# Reshaping a nanobody against ribosome-binding factor A

The target is ribosome-binding factor A from an Acidobacteriota bacterium, possibly one domain of it. The binder is a 124-residue nanobody, numbered sequentially along the chain shown. Both the structures and the outcomes here are computed, not measured at the bench, so treat every statement about binding as a prediction.

Target: MQPSRRPQRIALQIQHEVSVMISRDMKDRRVGFVTVTGVQMSPDLRHARIFVSLMGSEEEKKESMDTLTHAAGWIRRELGQRIRMKFVPEIAFLTDTSQDYGRHIDELIDKIHGNTDE

Starting binder: QVKLEESGGGSVQTGGSLRLTCAASGRTSSIDLIGWFRQAPGKEREFVSGIRVFTGSTGYADSVKGRFTISRDNAKNTVDLQMNSLKPEDTAIYYCAALVIEREGGDFTEEWYWGQGTQVTVSS

Backbone model:
């Protein structure tokens, strides 16, 4: 393990576990077609910004984000059970409301996953 | 691991209907999200409709809401897109896409799978 890459490695673990939570464990039907596009960890590992791509109508997108934000406390507690960490970071969900940032994150996710659509 | 095959594309006049089918094969029990994207000439690929497999929640782009209906048949591993009241602006290549979340050993992976696309052409 390379110490200089620790926040990036933890960010990937959080991205994967939150993706599973949103996909399989959140039984709330108000969460629509949502994908986790990236996670940014603070250097001290105390804060995690979870970026999501929301798809659907504008009403569906708003409802999805509101539901995720309301569930942030539950998601944080679940992260503490699924990932061994010194302490569980504070969680914030951010939409890709910036056109440039949203496109950049989508491109990065495609590269990280390295699947057949490249 | 997952193969997606689209069918049902073709040509239709404005106001007509088409039904697209995406057949999934392989390790389909791992599919978490499945849906449809489309790409018109000279434009970026855009979301059309999708299903969150474990909750059954569906979503639609504003441009198709009320006209298109997505449905899933678990027994056949198919996802259908019923397209009604078609307009010339719906002309595009329609792609089925699926997100698969898997664990391999101690590792966790997320992979998107894409079909090869089916052409839909709506003439005036």

The site joins a helical stretch around the target's H16, S19, S23 and R24 to the loop and strand running from R29 to T35, with M55 to E60 at the edge. In the starting design, the binder's D32 pairs with R24, R52 reaches the backbone of I22, V31 and G32, and F47 covers F33 and M55. K65 forms a salt bridge with E60. This design is the first incumbent.

## S30R/L33V/W112F

L33 rests against the target's F33, W112 sits lightly by F33 and T35, and S30 only brushes R24. What happens when all three change? The S30R/L33V/W112F mutant should bind the target far less avidly than the incumbent, which stays. The model finds no dependable placement, so there are no new contacts to read. Arginine at 30 would put a positive charge near R24, which may hurt, but nothing here isolates it.

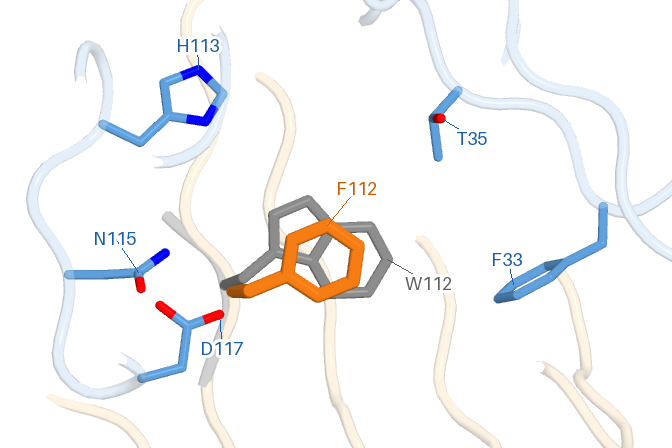
W112F laid onto the earlier design's pose, near target residues F33 and T35, with the old side chain gray, the new one orange and the target blue. Only one of the repeated predictions is pictured each time, with dashes for its possible hydrogen bonds; the text goes by what most predictions agree on, which may be fewer bonds.

## R52N/F54G/F108W

R52's side chain hydrogen-bonds to the backbone of I22, V31 and G32. F54 lies on R24, and F108 on H16. Model output for R52N/F54G/F108W: severely impaired binding to the target. The incumbent stays, and again the variant has no trustworthy pose. Asparagine is shorter than arginine and may not reach the same backbone, though the other two replacements could matter as much.

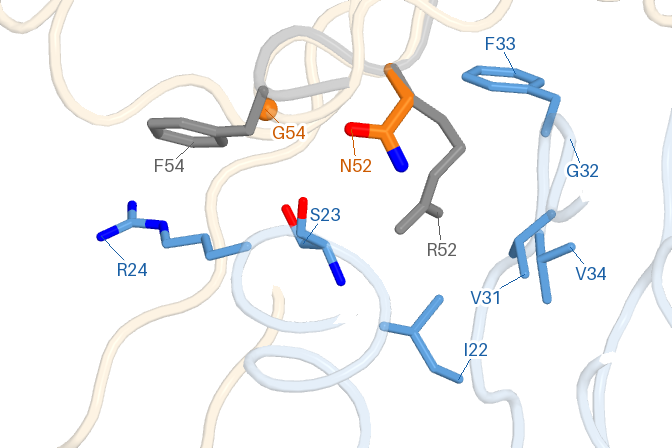
R52N and F54G laid onto the earlier design's pose, with target residues I22, S23, R24, V31 and G32.

## R52F/F54S/F108I

The same three positions change again, from the same starting contacts. Predicted binding after R52F/F54S/F108I is much weaker, and the incumbent holds. No reliable arrangement emerges. Phenylalanine cannot make the hydrogen bonds that R52's side chain makes, a plausible cost in this background.

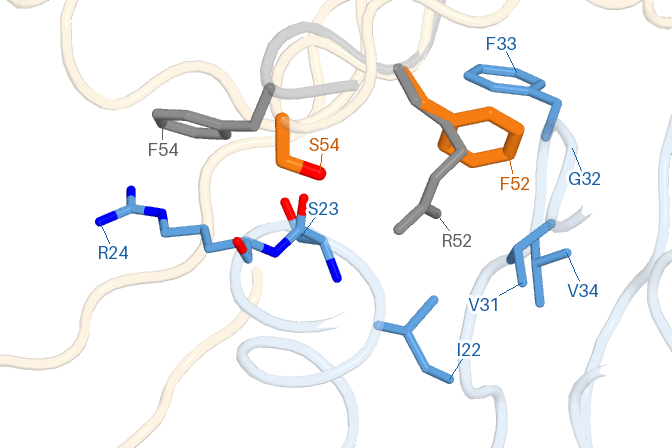
R52F and F54S laid onto the earlier design's pose, with target residues I22, S23, R24, V31 and G32.

## I34V/R52W/S57Q

I34 grazes the target's F33, and R52 holds its backbone bonds. S57's side chain hydrogen-bonds to the backbone of R29. Under I34V/R52W/S57Q, predicted affinity for the target drops sharply, so the incumbent stays. The model cannot settle the complex. Two hydrogen-bonding side chains change together, so the blame can't be divided.

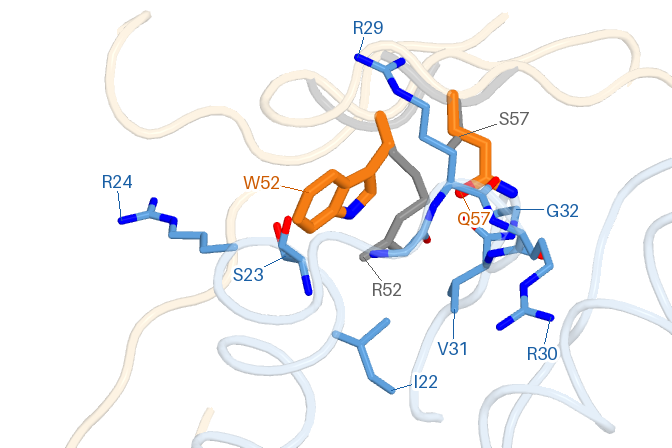
R52W and S57Q laid onto the earlier design's pose, with target residues I22, R29, V31 and G32.

## S30V/W112Y

Here S30, near R24, and W112, near F33 and T35, are replaced together. The S30V/W112Y form of the binder is predicted to grip the target far less tightly, and the incumbent remains. No pose can be relied on. Tyrosine, like phenylalanine, is smaller than tryptophan, so lost bulk at 112 may matter, but position 30 changes both times.

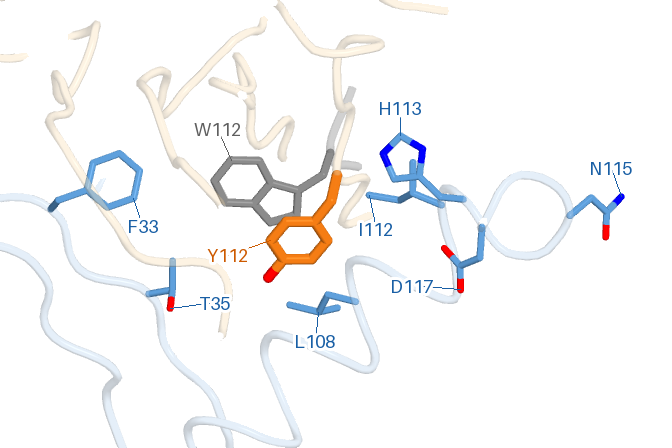
W112Y, with target residues F33, T35, L108 and I112.

## S30P/S57E/I101P

S30 brushes R24, S57 bonds to R29's backbone, and I101 uses its own backbone to hydrogen-bond to R24. The S30P/S57E/I101P mutant should bind the target far less avidly than the incumbent, which is kept. The pose is too uncertain to read. An acid beside R29 looks favorable on charge, so charge at 57 doesn't explain the result, and the contacts offer no other answer.

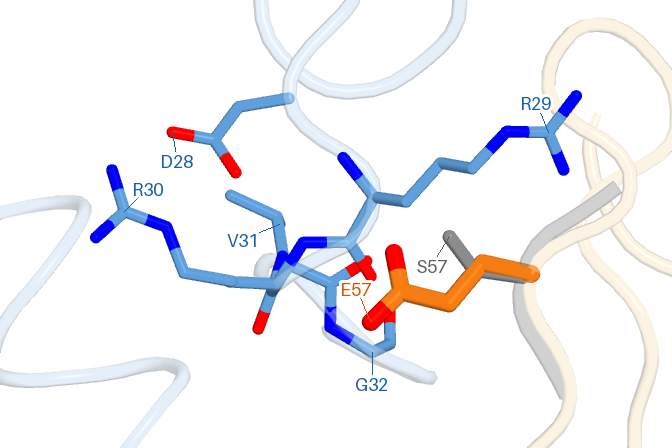
S57E laid onto the earlier design's pose, with target residues D28, R29, R30, V31 and G32.

## I34V/I101L/E110G

I34 grazes F33, I101 makes its backbone bond to R24, and E110 lies loosely near Q15, H16 and S19. Model output for I34V/I101L/E110G: improved binding to the target. This variant becomes the incumbent. V34 still grazes F33, while L101 keeps the bond to R24 and now also rests on S19. G110 has no steady contact, and T55 loses a backbone bond to R29. L101's added contact may help, but the three replacements aren't separated.

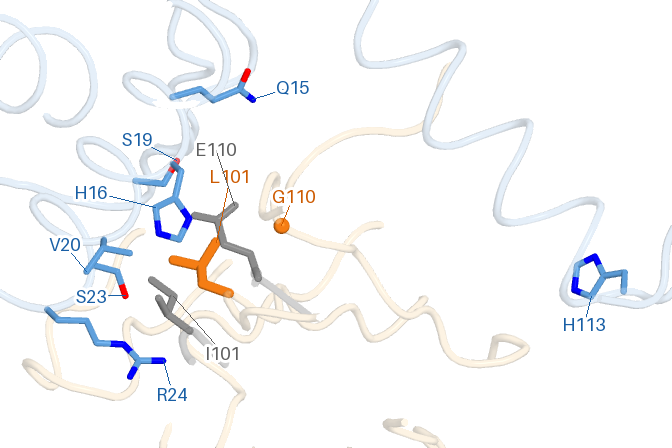
I101L and E110G, with target residues Q15, H16, S19, S23 and R24.

## D32L/R52L/F54G

In the new incumbent, D32 hydrogen-bonds to S23 and pairs with R24. R52 bonds to I22's backbone and touches V31, and F54 lies on R24. Predicted binding after D32L/R52L/F54G is much weaker, so the incumbent stays. The model gives no pose worth interpreting. Both charged side chains go at once, including the acid that faces R24, which may be too much to lose here.

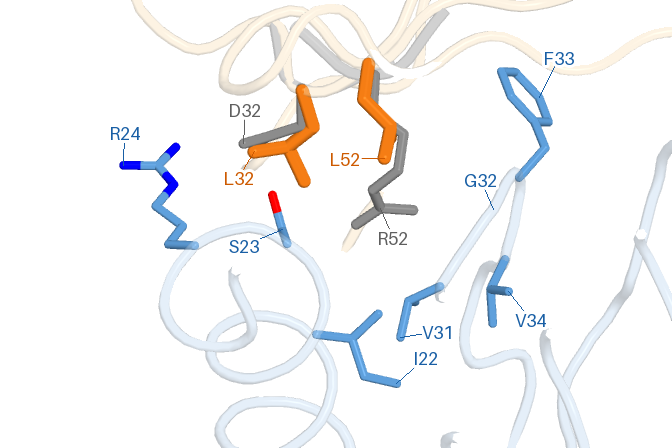
R52L and D32L laid onto the earlier design's pose, with target residues I22, S23, R24 and V31.

## S30N/R52Y/L101M

S30 now has no steady contact. R52 still holds I22's backbone, and L101 touches S19 and bonds to R24 through its backbone. Under S30N/R52Y/L101M, predicted affinity for the target falls steeply, and the incumbent survives. With no dependable pose, the contacts can't say which replacement is responsible.

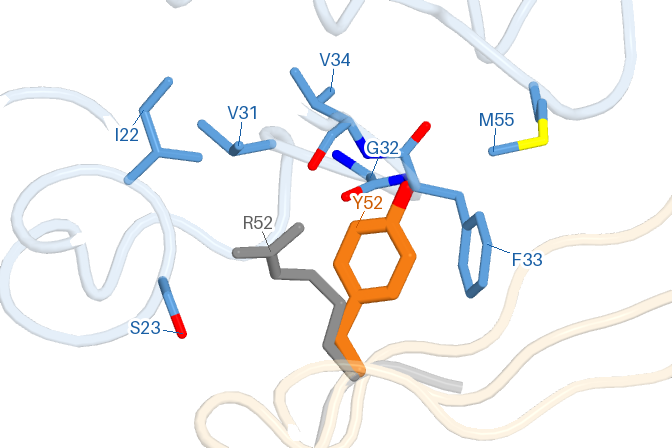
R52Y laid onto the earlier design's pose, with target residues I22, V31, G32 and F33.

## G110Q

This is a single replacement, at a glycine that touches nothing steadily. The G110Q form of the binder is predicted to grip the target more tightly, and it becomes the incumbent. Q110's side chain hydrogen-bonds to S19 and to the backbone of V36. R103 gains a bond to H16, while R52 loses its bond to I22's backbone and W112 its contact with F33. A polar, uncharged side chain seems to suit this spot, and here the credit belongs to one edit.

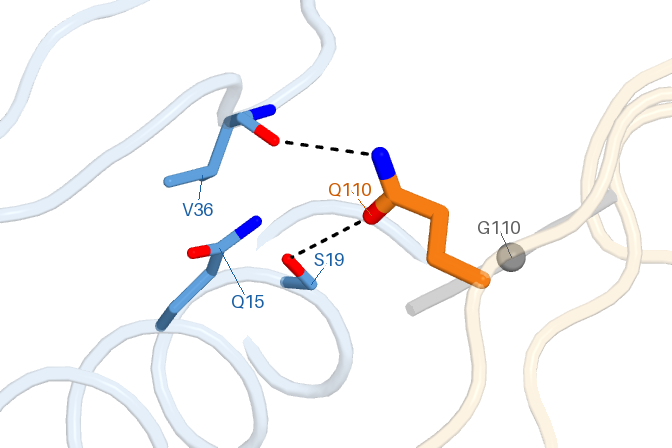
G110Q, with target residues Q15, S19 and V36.

## D32L/L101S

D32 now hydrogen-bonds to S23 but no longer shows the salt bridge to R24, and L101 rests on S19. The D32L/L101S mutant should bind the target more avidly than the incumbent, and it takes over. L32 lies against S19, V20 and S23, and S101 hydrogen-bonds to H16. R52's backbone partners shift to include I22, M26 and V31, while R103 loses H16. Leucine's nonpolar bulk probably suits V20, though the two edits share the credit.

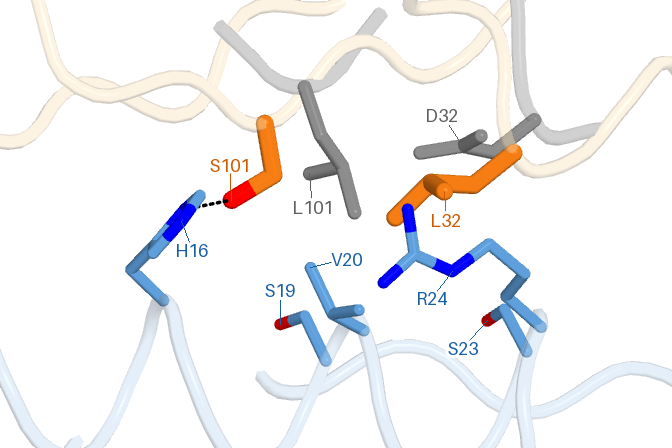
D32L and L101S, with target residues H16, S19, V20, S23 and R24.

## R52L/V53W/F54G

R52 bonds to the backbone of I22, M26, D28 and V31, V53 touches nothing steadily, and F54 lies on R24. Model output for R52L/V53W/F54G: improved binding to the target. The variant is carried forward. L52 rests on I22 and F33, W53 only skims S23, and G54 and T55 both form backbone-to-backbone bonds with S23. S29 and L32 add backbone bonds to R24 and S23. W112 loses F33. Leucine's nonpolar match with I22 and F33 may offset the lost arginine bonds, but no single edit is isolated.

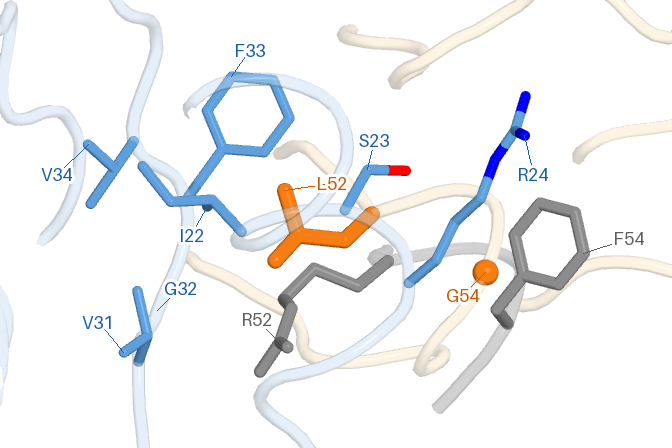
R52L and F54G, with target residues I22, S23, R24, V31 and F33.

## L99V

L99 rests on the target's T35. Predicted binding after L99V is about the same, so the incumbent stays. V99 touches T35 more lightly. The binder's D107 gains a salt bridge with the target's R5, while Q110 loses contact with Q15. Valine is only slightly smaller than leucine, which fits so small an effect.

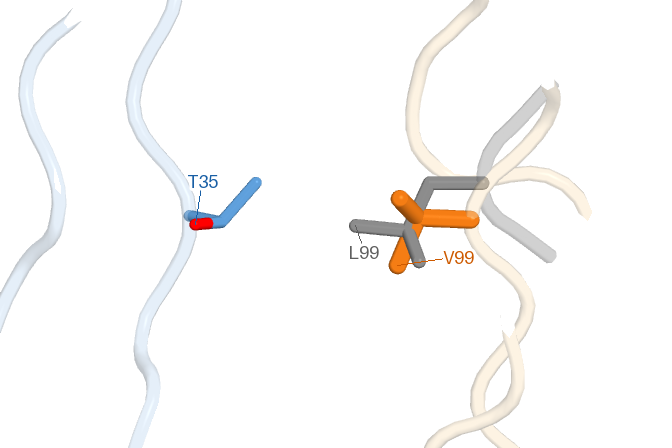
L99V, with target residue T35.

## L99Y/S101G/F108N

L99 touches T35, S101 hydrogen-bonds to H16, and F108 covers Q13 and H16. Under L99Y/S101G/F108N, predicted affinity for the target goes down, and the incumbent stays. Y99 keeps T35 and adds a side-chain bond to V36's backbone. N108 still touches L12, Q13 and H16, but G101 merely grazes H16. The lost hydrogen bond at 101 is one candidate cause; the other contacts mostly hold and don't explain the drop.

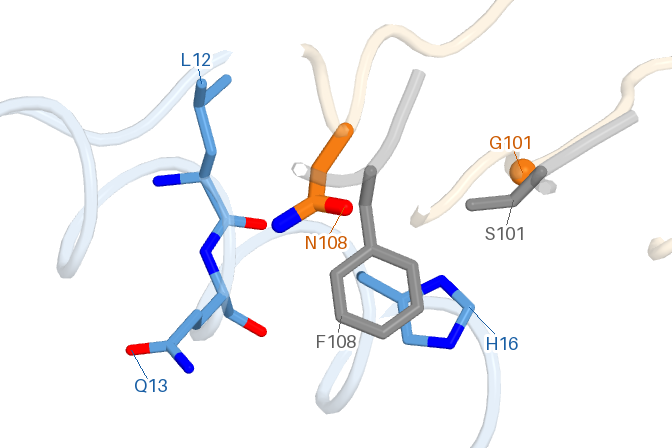
F108N and S101G, with target residues L12, Q13 and H16.

## G50L/T58S/D107M

G50 lies close to F33, T58 skims G32 and E60, and D107 forms a salt bridge with the target's R9. The G50L/T58S/D107M form of the binder is predicted to grip the target far less tightly, so the incumbent remains. L50 presses on F33, M107 touches R9 without a charge to pair, and the whole pose shifts. L33 loses F33 and T35, and F37 loses M55. Added bulk at 50 may push the binder out of place.

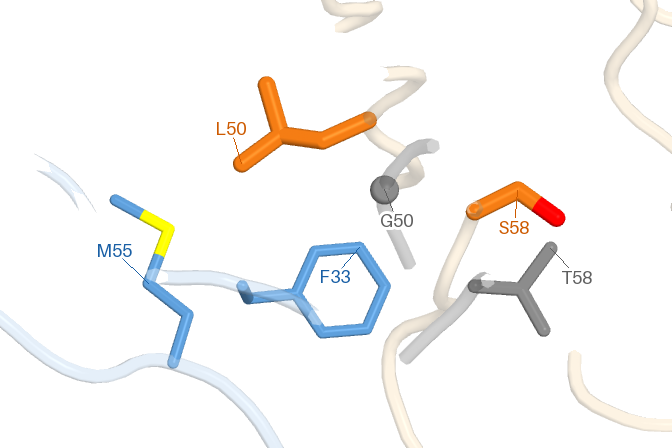
G50L and T58S, with target residues F33 and M55.

## S57T/G59D/F108N

S57 now only skims V31, G59 sits near F33 and E60, and F108 covers Q13 and H16. The S57T/G59D/F108N mutant should bind the target far less avidly than the incumbent, which stays. The model yields no usable pose. Aspartate at 59 would bring a negative charge near E60, a likely but unproven problem.

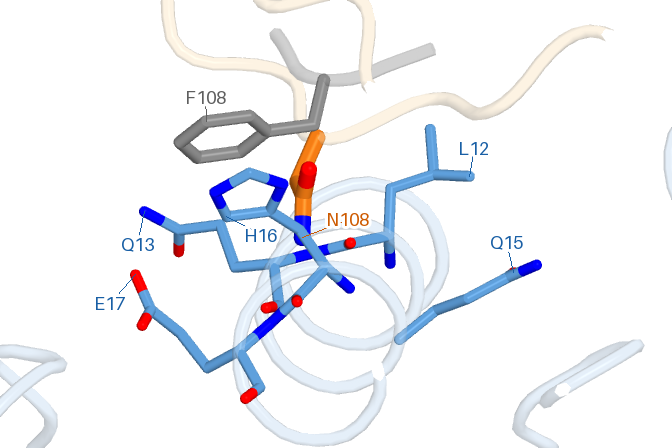
F108N laid onto the earlier design's pose, with target residues L12, Q13, Q15, H16 and E17.

## L33N/L99V/R103F

L33 rests on F33 and T35, L99 on T35, and R103 has no steady contact. Model output for L33N/L99V/R103F: improved binding to the target. This becomes the incumbent. N33 keeps F33 and hydrogen-bonds to T35 and to V34's backbone, and F103 covers Q13 and H16. W112 loses T35. Since L99V alone changes little, the gain more likely comes from N33's polar bonds, F103's aromatic surface, or both.

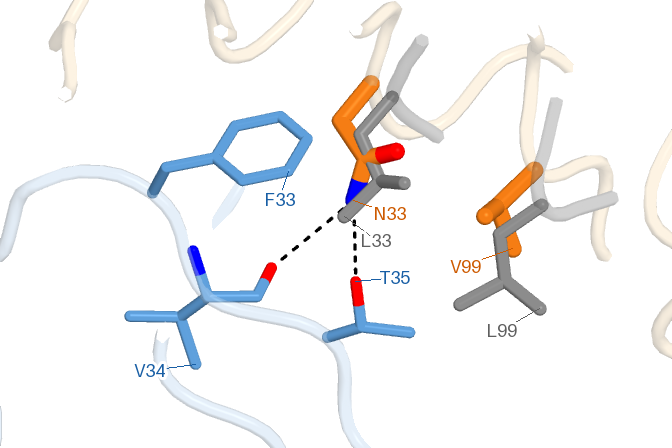
L33N and L99V, with target residues F33, V34 and T35.

## L32I/G50N/G106S

L32 covers S19, V20 and S23, G50 lies near F33, and G106 touches nothing steadily. Predicted binding after L32I/G50N/G106S is much weaker, and the incumbent stands. No dependable pose emerges. As with G50L, a side chain appears where glycine had none, so crowding at 50 is a fair suspicion.

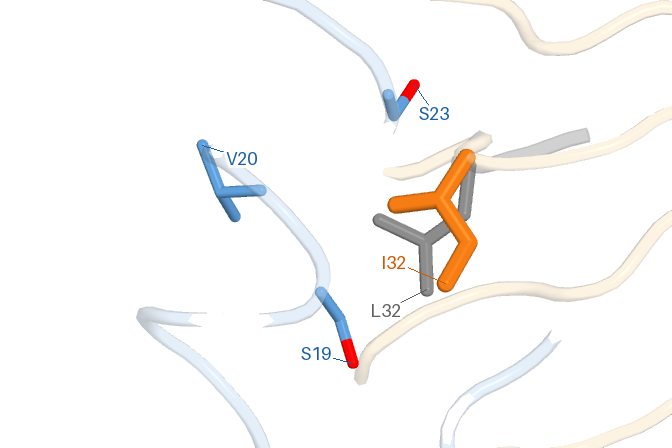
L32I laid onto the earlier design's pose, with target residues S19, V20 and S23.

## The final design

The L33N/L99V/R103F variant is the overall best, and its predicted binding is far stronger than the starting design's.

Final binder: QVKLEESGGGSVQTGGSLRLTCAASGRTSSILNVGWFRQAPGKEREFVSGILWGTGSTGYADSVKGRFTISRDNAKNTVDLQMNSLKPEDTAIYYCAAVVSEFEGGDFTQEWYWGQGTQVTVSS

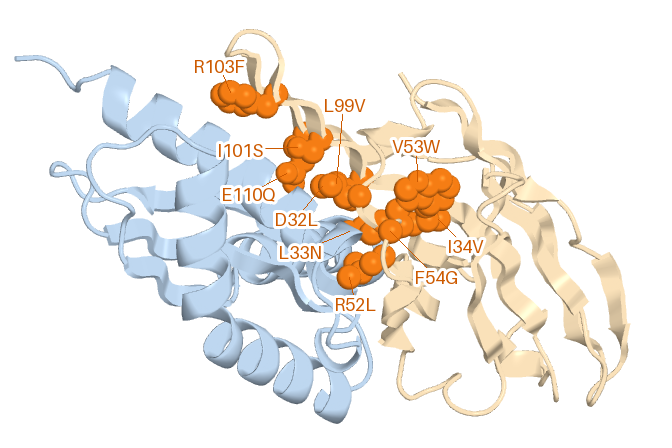
The whole final complex, with the target pale blue, the binder pale orange, and side chains that differ from the start as orange spheres.

## What this target wants from a binder

The predictions favor a nonpolar side chain at 32 against S19 and V20, and another at 52 against I22 and F33. Leucine fails at both positions in one earlier combination, so the surroundings matter. Glycine at 54 also depends on its company: it fails twice before it succeeds beside L52 and W53.

Small or polar groups suit the middle of the site. N33 bonds to T35 and V34's backbone, S101 to H16, and Q110 to Q15 and V36's backbone. Only Q110 is backed by a single-edit test. Position 99 tolerates leucine or valine against T35.

Aromatic side chains at 103 and 108 cover H16, while F37 and F47 cover M55. K65 pairs with E60, and that charge is worth keeping.

The predictions advise against filling glycine 50, and they give reason for caution about an acid at 59 near E60. Every variant that alters S30, S57 or W112 fares far worse, but always alongside other edits, so leaving them alone is prudent rather than proven.